# Changing a nanobody's interface with a DUF302 protein

The target is a DUF302 domain-containing protein from an unclassified Limnobacter.

Target sequence: MNASYIDEMVSKSLAGERSVYVGHVPDPECYVQSIRQSFLNKRIEPALRTVIIEPHIVRLVDLPTGTHMVYFVTEDDPLSVFYDPSSESFGAAWGPDEITGQYVDLGFRSDDVLAMAAA

Starting nanobody, numbered sequentially like the target: EVQLVESGGGLVQAGESLRLSCAASGSISSIYIMGWYRQPPGKQREGVAAISSEGHTIYAESVKGRFAISKANAKNTVYLQMNSLRPEDTAVYYCKVYTRRGPYWGQGTQVTVSS

Computed backbone of the complex, before any changes:
Amino acid sequence: MNASYIDEMVSKSLAGERSVYVGHVPDPECYVQSIRQSFLNKRIEPALRTVIIEPHIVRLVDLPTGTHMVYFVTEDDPLSVFYDPSSESFGAAWGPDEITGQYVDLGFRSDDVLAMAAA
Amino acid sequence: EVQLVESGGGLVQAGESLRLSCAASGSISSIYIMGWYRQPPGKQREGVAAISSEGHTIYAESVKGRFAISKANAKNTVYLQMNSLRPEDTAVYYCKVYTRRGPYWGQGTQVTVSS
């Protein structure tokens, strides 16, 4: 897996069908275009980073707090978009934490990169 | 310490709507993400929607166009408007917040959608 492959996946997703939620906005096309422009302004060369998976009190008590590596395709505070090779899809991470510098995987995935970038 | 109280769950027919609420209390000054996660029967917990303190929203592909997350300007309350509900939306819905001290989960509220 290399940066040019991931960059190709981003470009293919940008050219594909949208699944961004538009709600009751007056002009859905304008709204989606604003999300696209915001994403493009924040787009970076793919960067391998560690994100944290946190346990939750109901389901994952028997799974330890874990980490995994993903390729960030935007870098922003507080939300960044990444490509996850294990699911072959895009996700979102919150961070960096003001104290630890860590990023948290929010657990969302989509083939539409813009669905991870905005709402 | 943060405490979360979900409400608004229940039993509805397919095609109907529900609105979930989650009120946060306690040491809430550093909440930066609020969101909804759900656990369908016999399945792993999955993300539904999240909203940042600045209003950025993220949705799972399966709920796009049907669900809307929002937060109150009175702060520390997040809502999930669930429209066009389907039997596969049946799950325990959990509120989650992210703070500098880590995540906090609510107790969950059952949503059951019958066909």

All structures and binding effects here are computed rather than measured, so experiments might show something different.

## 1. E54→Y + Y59→I

In the binder's CDR2, E54 has no steady partner, while Y59 rests against target Y21. The E54→Y + Y59→I variant is predicted to bind worse than its parent, the starting design. It has no reliable pose, so contacts cannot explain the loss, and the parent stays.

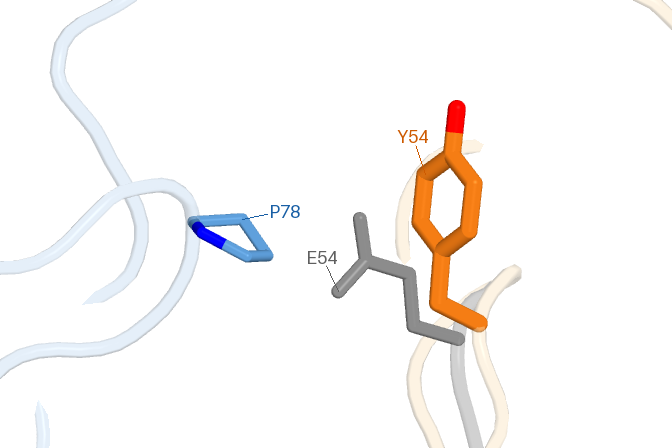
E54→Y near target P78, with the variant laid onto the parent's pose, the old side chain gray, the new one orange and the target blue. Only one of the repeated predictions is pictured each time, with dashes for its possible hydrogen bonds; a bond that most other predictions lack is treated as absent in the text.

## 2. T57→M

Binder T57, also in CDR2, touches target A119 and hydrogen-bonds to its backbone. With T57→M, the parent is expected to be outperformed. The backbone of M57 bonds to target Y31 instead, binder H56 gains contact with that tyrosine, and the backbone of binder T99 bonds to target W94. The longer, flexible side chain may seat the loop better beside an aromatic surface. This variant becomes the parent.

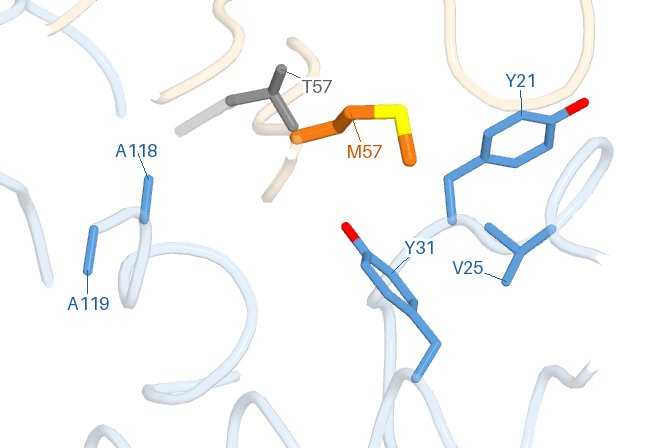
T57→M among target Y21, V25, Y31, A118 and A119.

## 3. Y98→L

In CDR3, binder Y98 lies against target W94 and L106. According to the model, Y98→L likely diminishes binding. No dependable pose emerges, though leucine may be a poor substitute for a broad ring on this hydrophobic patch. Y98 stays.

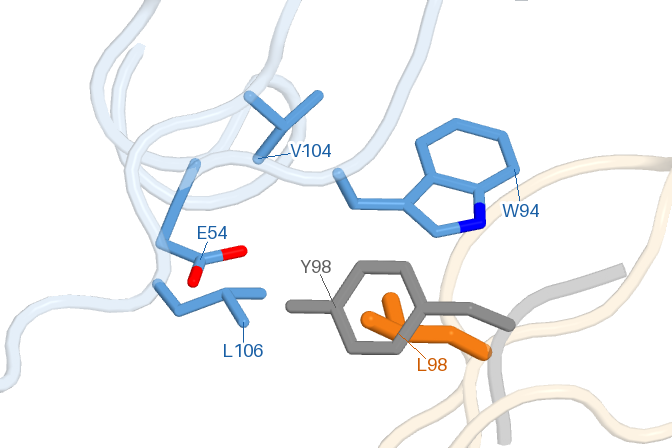
Y98→L near target E54, W94, V104 and L106.

## 4. H56→R

Binder H56 in CDR2 touches target Y31, I35 and A118. The H56→R change helps predicted binding. Arginine keeps the I35 and A118 contacts and adds a hydrogen bond to target S38, probably because its long stem can pack while its polar tip reaches farther. R56 is carried forward.

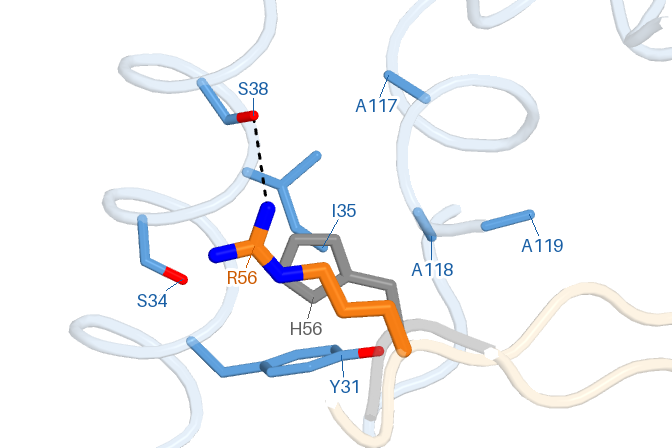
H56→R beside target Y31, I35, S38 and A118.

## 5. Y32→K + P103→L

Binder Y32 in CDR1 leans on target P78, and P103 in CDR3 only grazes target E54. Together, Y32→K + P103→L favor binding in the model. K32 still meets P78, L103 reaches target V104, and binder R100 and R101 gain contacts with target E98 and I99, respectively. Leucine's added hydrophobic contact is a plausible reason, but neither change is tested alone. Both enter the parent.

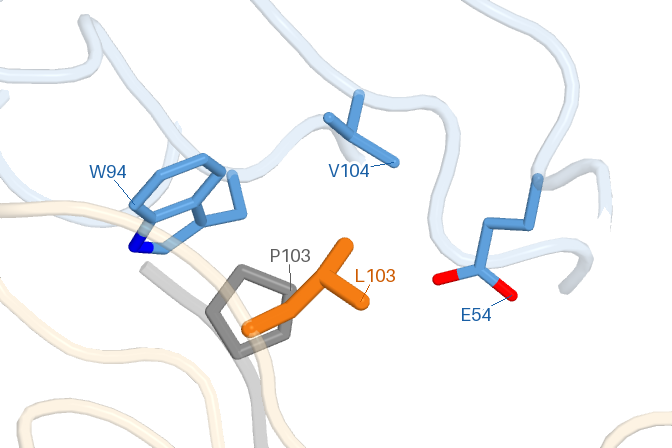
P103→L with target E54, W94 and V104.

## 6. R56→G + T99→S

Binder R56 now hydrogen-bonds to target S34 and touches I35, A118 and A119, while the backbone of CDR3's T99 bonds to target W94. The R56→G + T99→S variant binds better, the model predicts.

Both new residues make only faint contact, G56 with target Y31 and A118, and S99 with W94. However, binder S52 gains a hydrogen bond to the backbone of target A118, and binder M57 reaches target V22. Removing a side chain may let its neighbors settle, outweighing the contacts lost elsewhere. Both changes are kept.

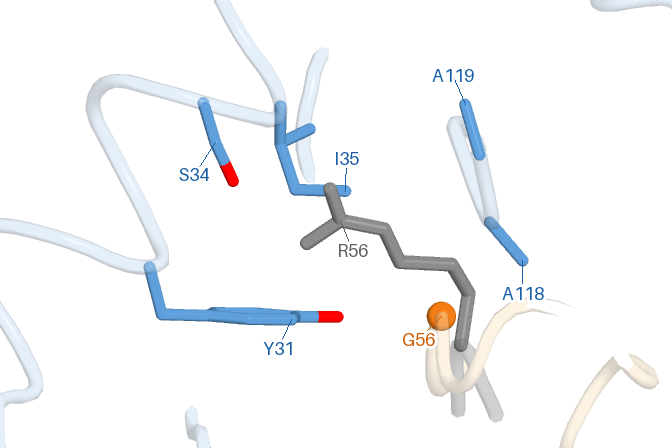
R56→G near target Y31, S34, I35, A118 and A119.

## 7. E54→G + R101→K

Binder E54 just brushes target A119, and R101 in CDR3 has no lasting partner. Making E54→G + R101→K is expected to give a better binder than the parent. G54 and K101 touch as little as their predecessors, so contacts do not explain the gain. Glycine might ease the CDR2 turn, or remove a negative charge near the target's chain end. This variant becomes the parent.

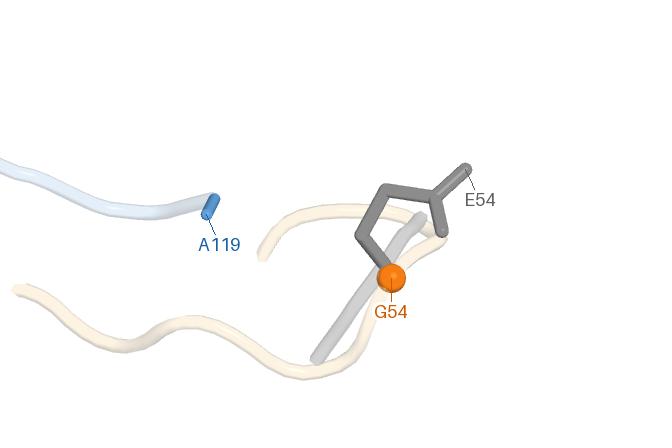
E54→G beside target A119.

## 8. I33→L + S52→N

Binder I33 in CDR1 sits against target L79 and W94, and S52 in CDR2 now hydrogen-bonds to the backbone of target A119. The model suggests that I33→L + S52→N greatly diminishes binding. L33 meets target L106 instead, N52 rests on A119 without the hydrogen bond, and binder M57 loses its bond to target Y31. Even chemically similar replacements may have the wrong shape for a close fit. Neither is kept.

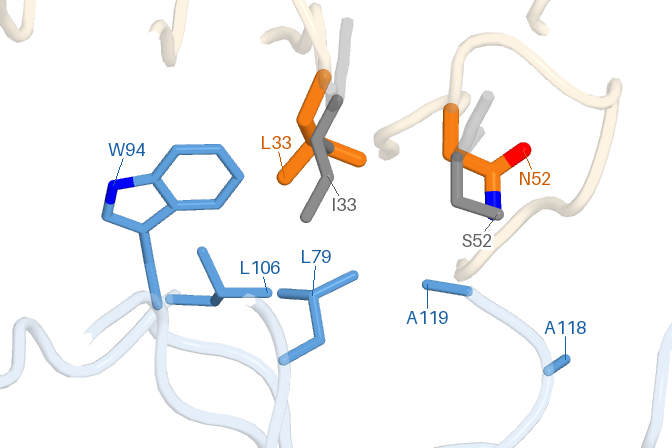
I33→L + S52→N with target L79, W94, L106, A118 and A119.

## 9. S52→N

Here binder S52, bonded to the backbone of target A119, changes alone. S52→N hurts predicted binding badly. Asparagine keeps that bond, but binder I33 loses target L79, binder I58 loses target A118, and binder M57 loses its bond to target Y31. The larger side chain probably displaces its neighbors, so preserving one hydrogen bond is not enough. S52 stays.

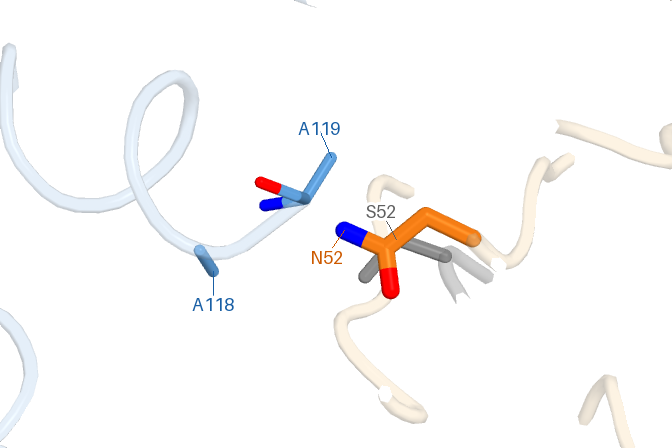
S52→N beside target A118 and A119.

## 10. G56→H + Y98→F

Binder G56 skims target Y31, A118 and A119, while binder Y98 covers target W94 and L106. G56→H + Y98→F strongly disfavors binding in the model. F98 keeps both partners and binder H56 touches A118, but binder M57 stops packing against target V22 and Y31. Crowding in CDR2 is a likely cause, although the missing tyrosine hydroxyl could also matter. The parent is unchanged.

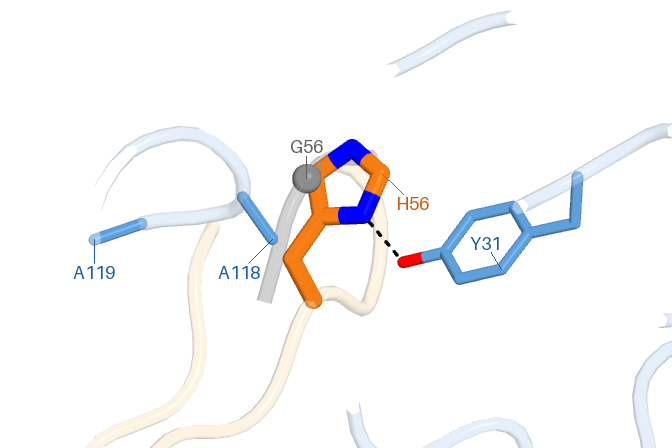
G56→H near target Y31, A118 and A119.

## 11. S52→N + M57→T

Binder S52 bonds to target A119, and binder M57 nestles against target V22 and Y31, its backbone bonded to the latter. The S52→N + M57→T variant is predicted to bind far worse. N52 holds on to A119, but T57 only grazes target Y31, A115 and A118. Shortening residue 57 does not appear to relieve the trouble asparagine causes alone, and both changes are dropped.

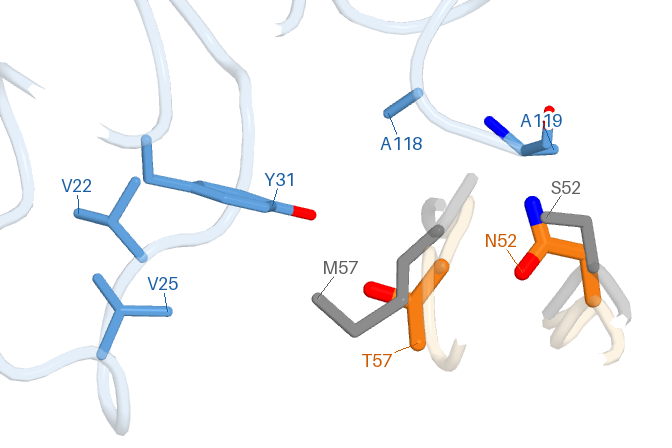
S52→N + M57→T with target V22, V25, Y31, A118 and A119.

## 12. S30→D + M57→T

Binder S30 in CDR1 has no steady contact, whereas M57 engages target V22 and Y31. If S30→D + M57→T goes ahead, the parent is expected to remain the better binder. D30 finds no partner either, and T57 makes only glancing contact with target A115, A118 and A119. Threonine is probably too short to replace methionine, consistent with the earlier gain from T57→M. The parent stays.

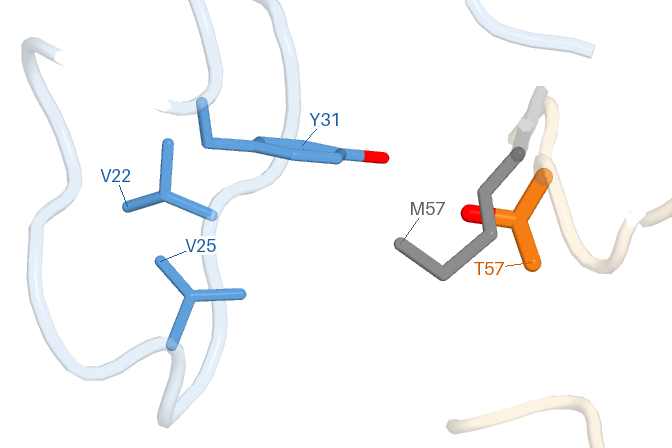
M57→T near target V22, V25 and Y31.

## 13. G55→S + G56→S

Both CDR2 glycines lightly touch target Y31, and G56 also brushes target A118 and A119. By the model's account, G55→S + G56→S likely weakens binding a great deal. S55 has no steady contact, while S56 meets A118 and hydrogen-bonds to the backbone of A119. Binder M57 loses target V22, suggesting that the loop shape glycine allows matters more than an extra bond. Both glycines stay.

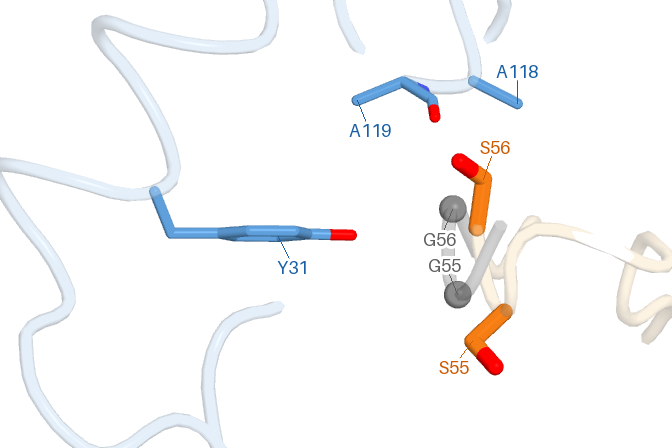
G55→S + G56→S beside target Y31, A118 and A119.

## 14. G56→W + Y59→H

Binder G56 makes little contact with target Y31, A118 and A119, and binder Y59 lies on target Y21. The G56→W + Y59→H pair sharply hurts computed binding. W56 touches target L106, A118 and A119 and bonds to the backbone of A115, but the pose shifts. H59 has no steady partner, and binder K32, R45 and M57 lose contacts. Tryptophan may make room for itself at the expense of the wider interface. The variant is set aside.

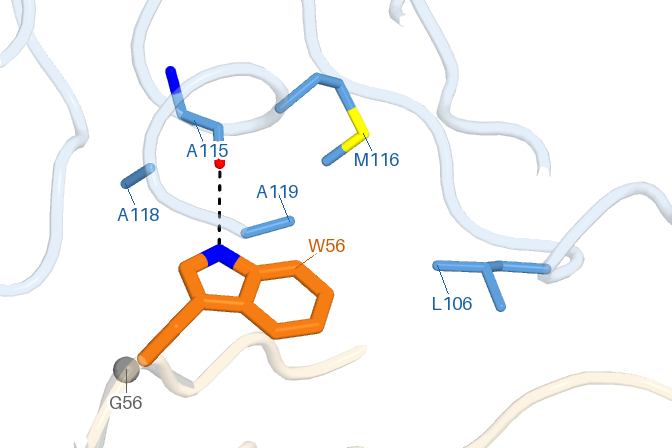
G56→W among target L106, A115, M116, A118 and A119, with the parent laid onto the new pose.

## 15. G54→N + G56→E

Binder G54 and G56 both skim target A119, with G56 also near target Y31 and A118. G54→N + G56→E is predicted to disfavor binding. N54 bonds to the backbone of target D77, and E56 forms a salt bridge with target K42 but sits near the like-charged D76. That repulsion, along with the lost bond from binder M57 to target Y31, may outweigh the gains. Neither change is kept.

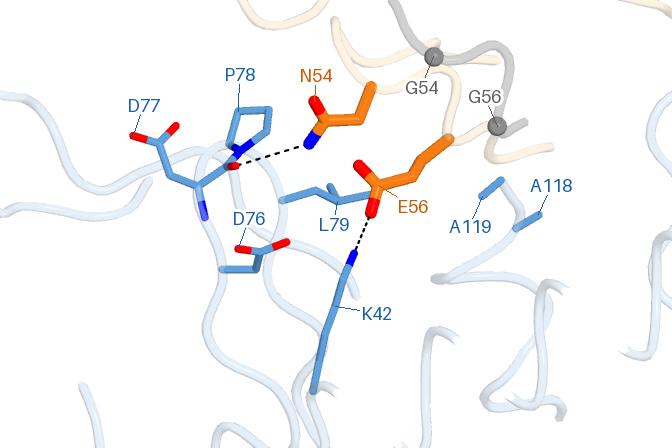
G54→N + G56→E with target K42, D76, D77, L79, A118 and A119.

## 16. G55→N + Y98→L

Binder G55 grazes target Y31, and binder Y98 spans target W94 and L106. The G55→N + Y98→L variant binds far worse in the prediction. N55 adds no contact, L98 keeps only W94, and binder M57 loses target V22. Leucine seems to cover too little of the patch, and replacing glycine may add to the cost. The parent stays.

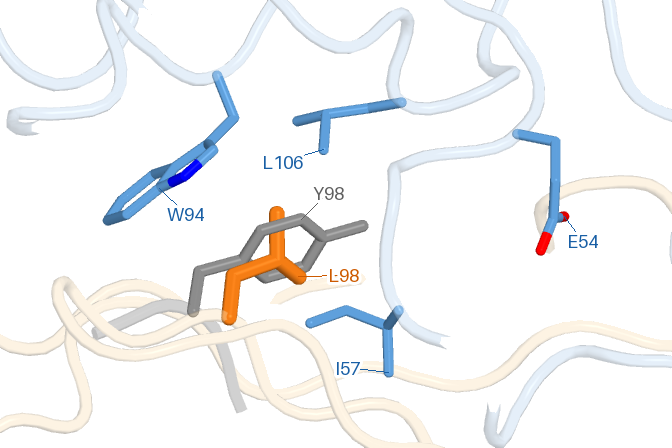
Y98→L near target E54, I57, W94 and L106.

## 17. Y59→T + Y98→I

Binder Y59 rests on target Y21, and binder Y98 on target W94 and L106. Against Y59→T + Y98→I, the parent is expected to be much the better binder. I98 keeps both partners, but T59 hardly reaches Y21, the pose moves, and binder K32 and I33 lose target W94. The two rings may help set the binder's orientation, though their separate effects are unresolved here. Both tyrosines stay.

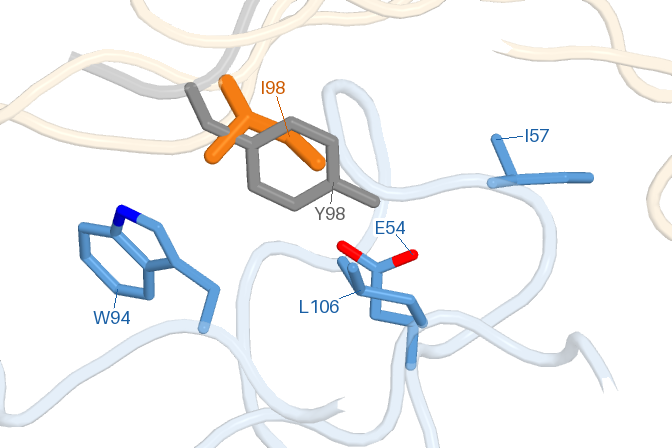
Y98→I near target E54, I57, W94 and L106.

## What the predictions favor

The best design is variant 7, predicted to bind far better than the start. It carries Y32→K + E54→G + H56→G + T57→M + T99→S + R101→K + P103→L.

Final sequence: EVQLVESGGGLVQAGESLRLSCAASGSISSIKIMGWYRQPPGKQREGVAAISSGGGMIYAESVKGRFAISKANAKNTVYLQMNSLRPEDTAVYYCKVYSRKGLYWGQGTQVTVSS

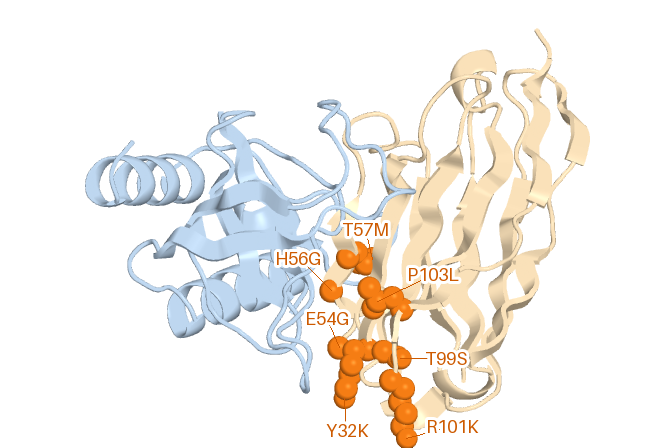
The final complex, with the target pale blue, the binder pale orange and side chains that differ from the start as orange spheres.

The predictions favor broad coverage of the target's hydrophobic surface. Binder K32, I33, Y98 and L103 surround target W94, while binder Y37, A50 and I58 meet target F108. Tyrosine is preferred at binder position 98, although only leucine is compared with it in isolation. Positive side chains complement nearby acids, with binder K96 pairing with target E54 and binder R100 with target D77 and E98, though neither position is varied.

In CDR2, the best-supported choices are a small hydrogen-bonding serine at 52, facing target A119, and a long, flexible methionine at 57, against target V22 and Y31. Paired changes also point to glycines at binder positions 54 to 56 and a tyrosine at 59 against target Y21.

The predictions argue against enlarging binder S52, filling in the glycine turn, placing an acid near target D76 or trading the binder's Y59 and Y98 for smaller residues. On this target, a new local contact often comes with the loss of binder M57's contacts, and predicted binding then falls.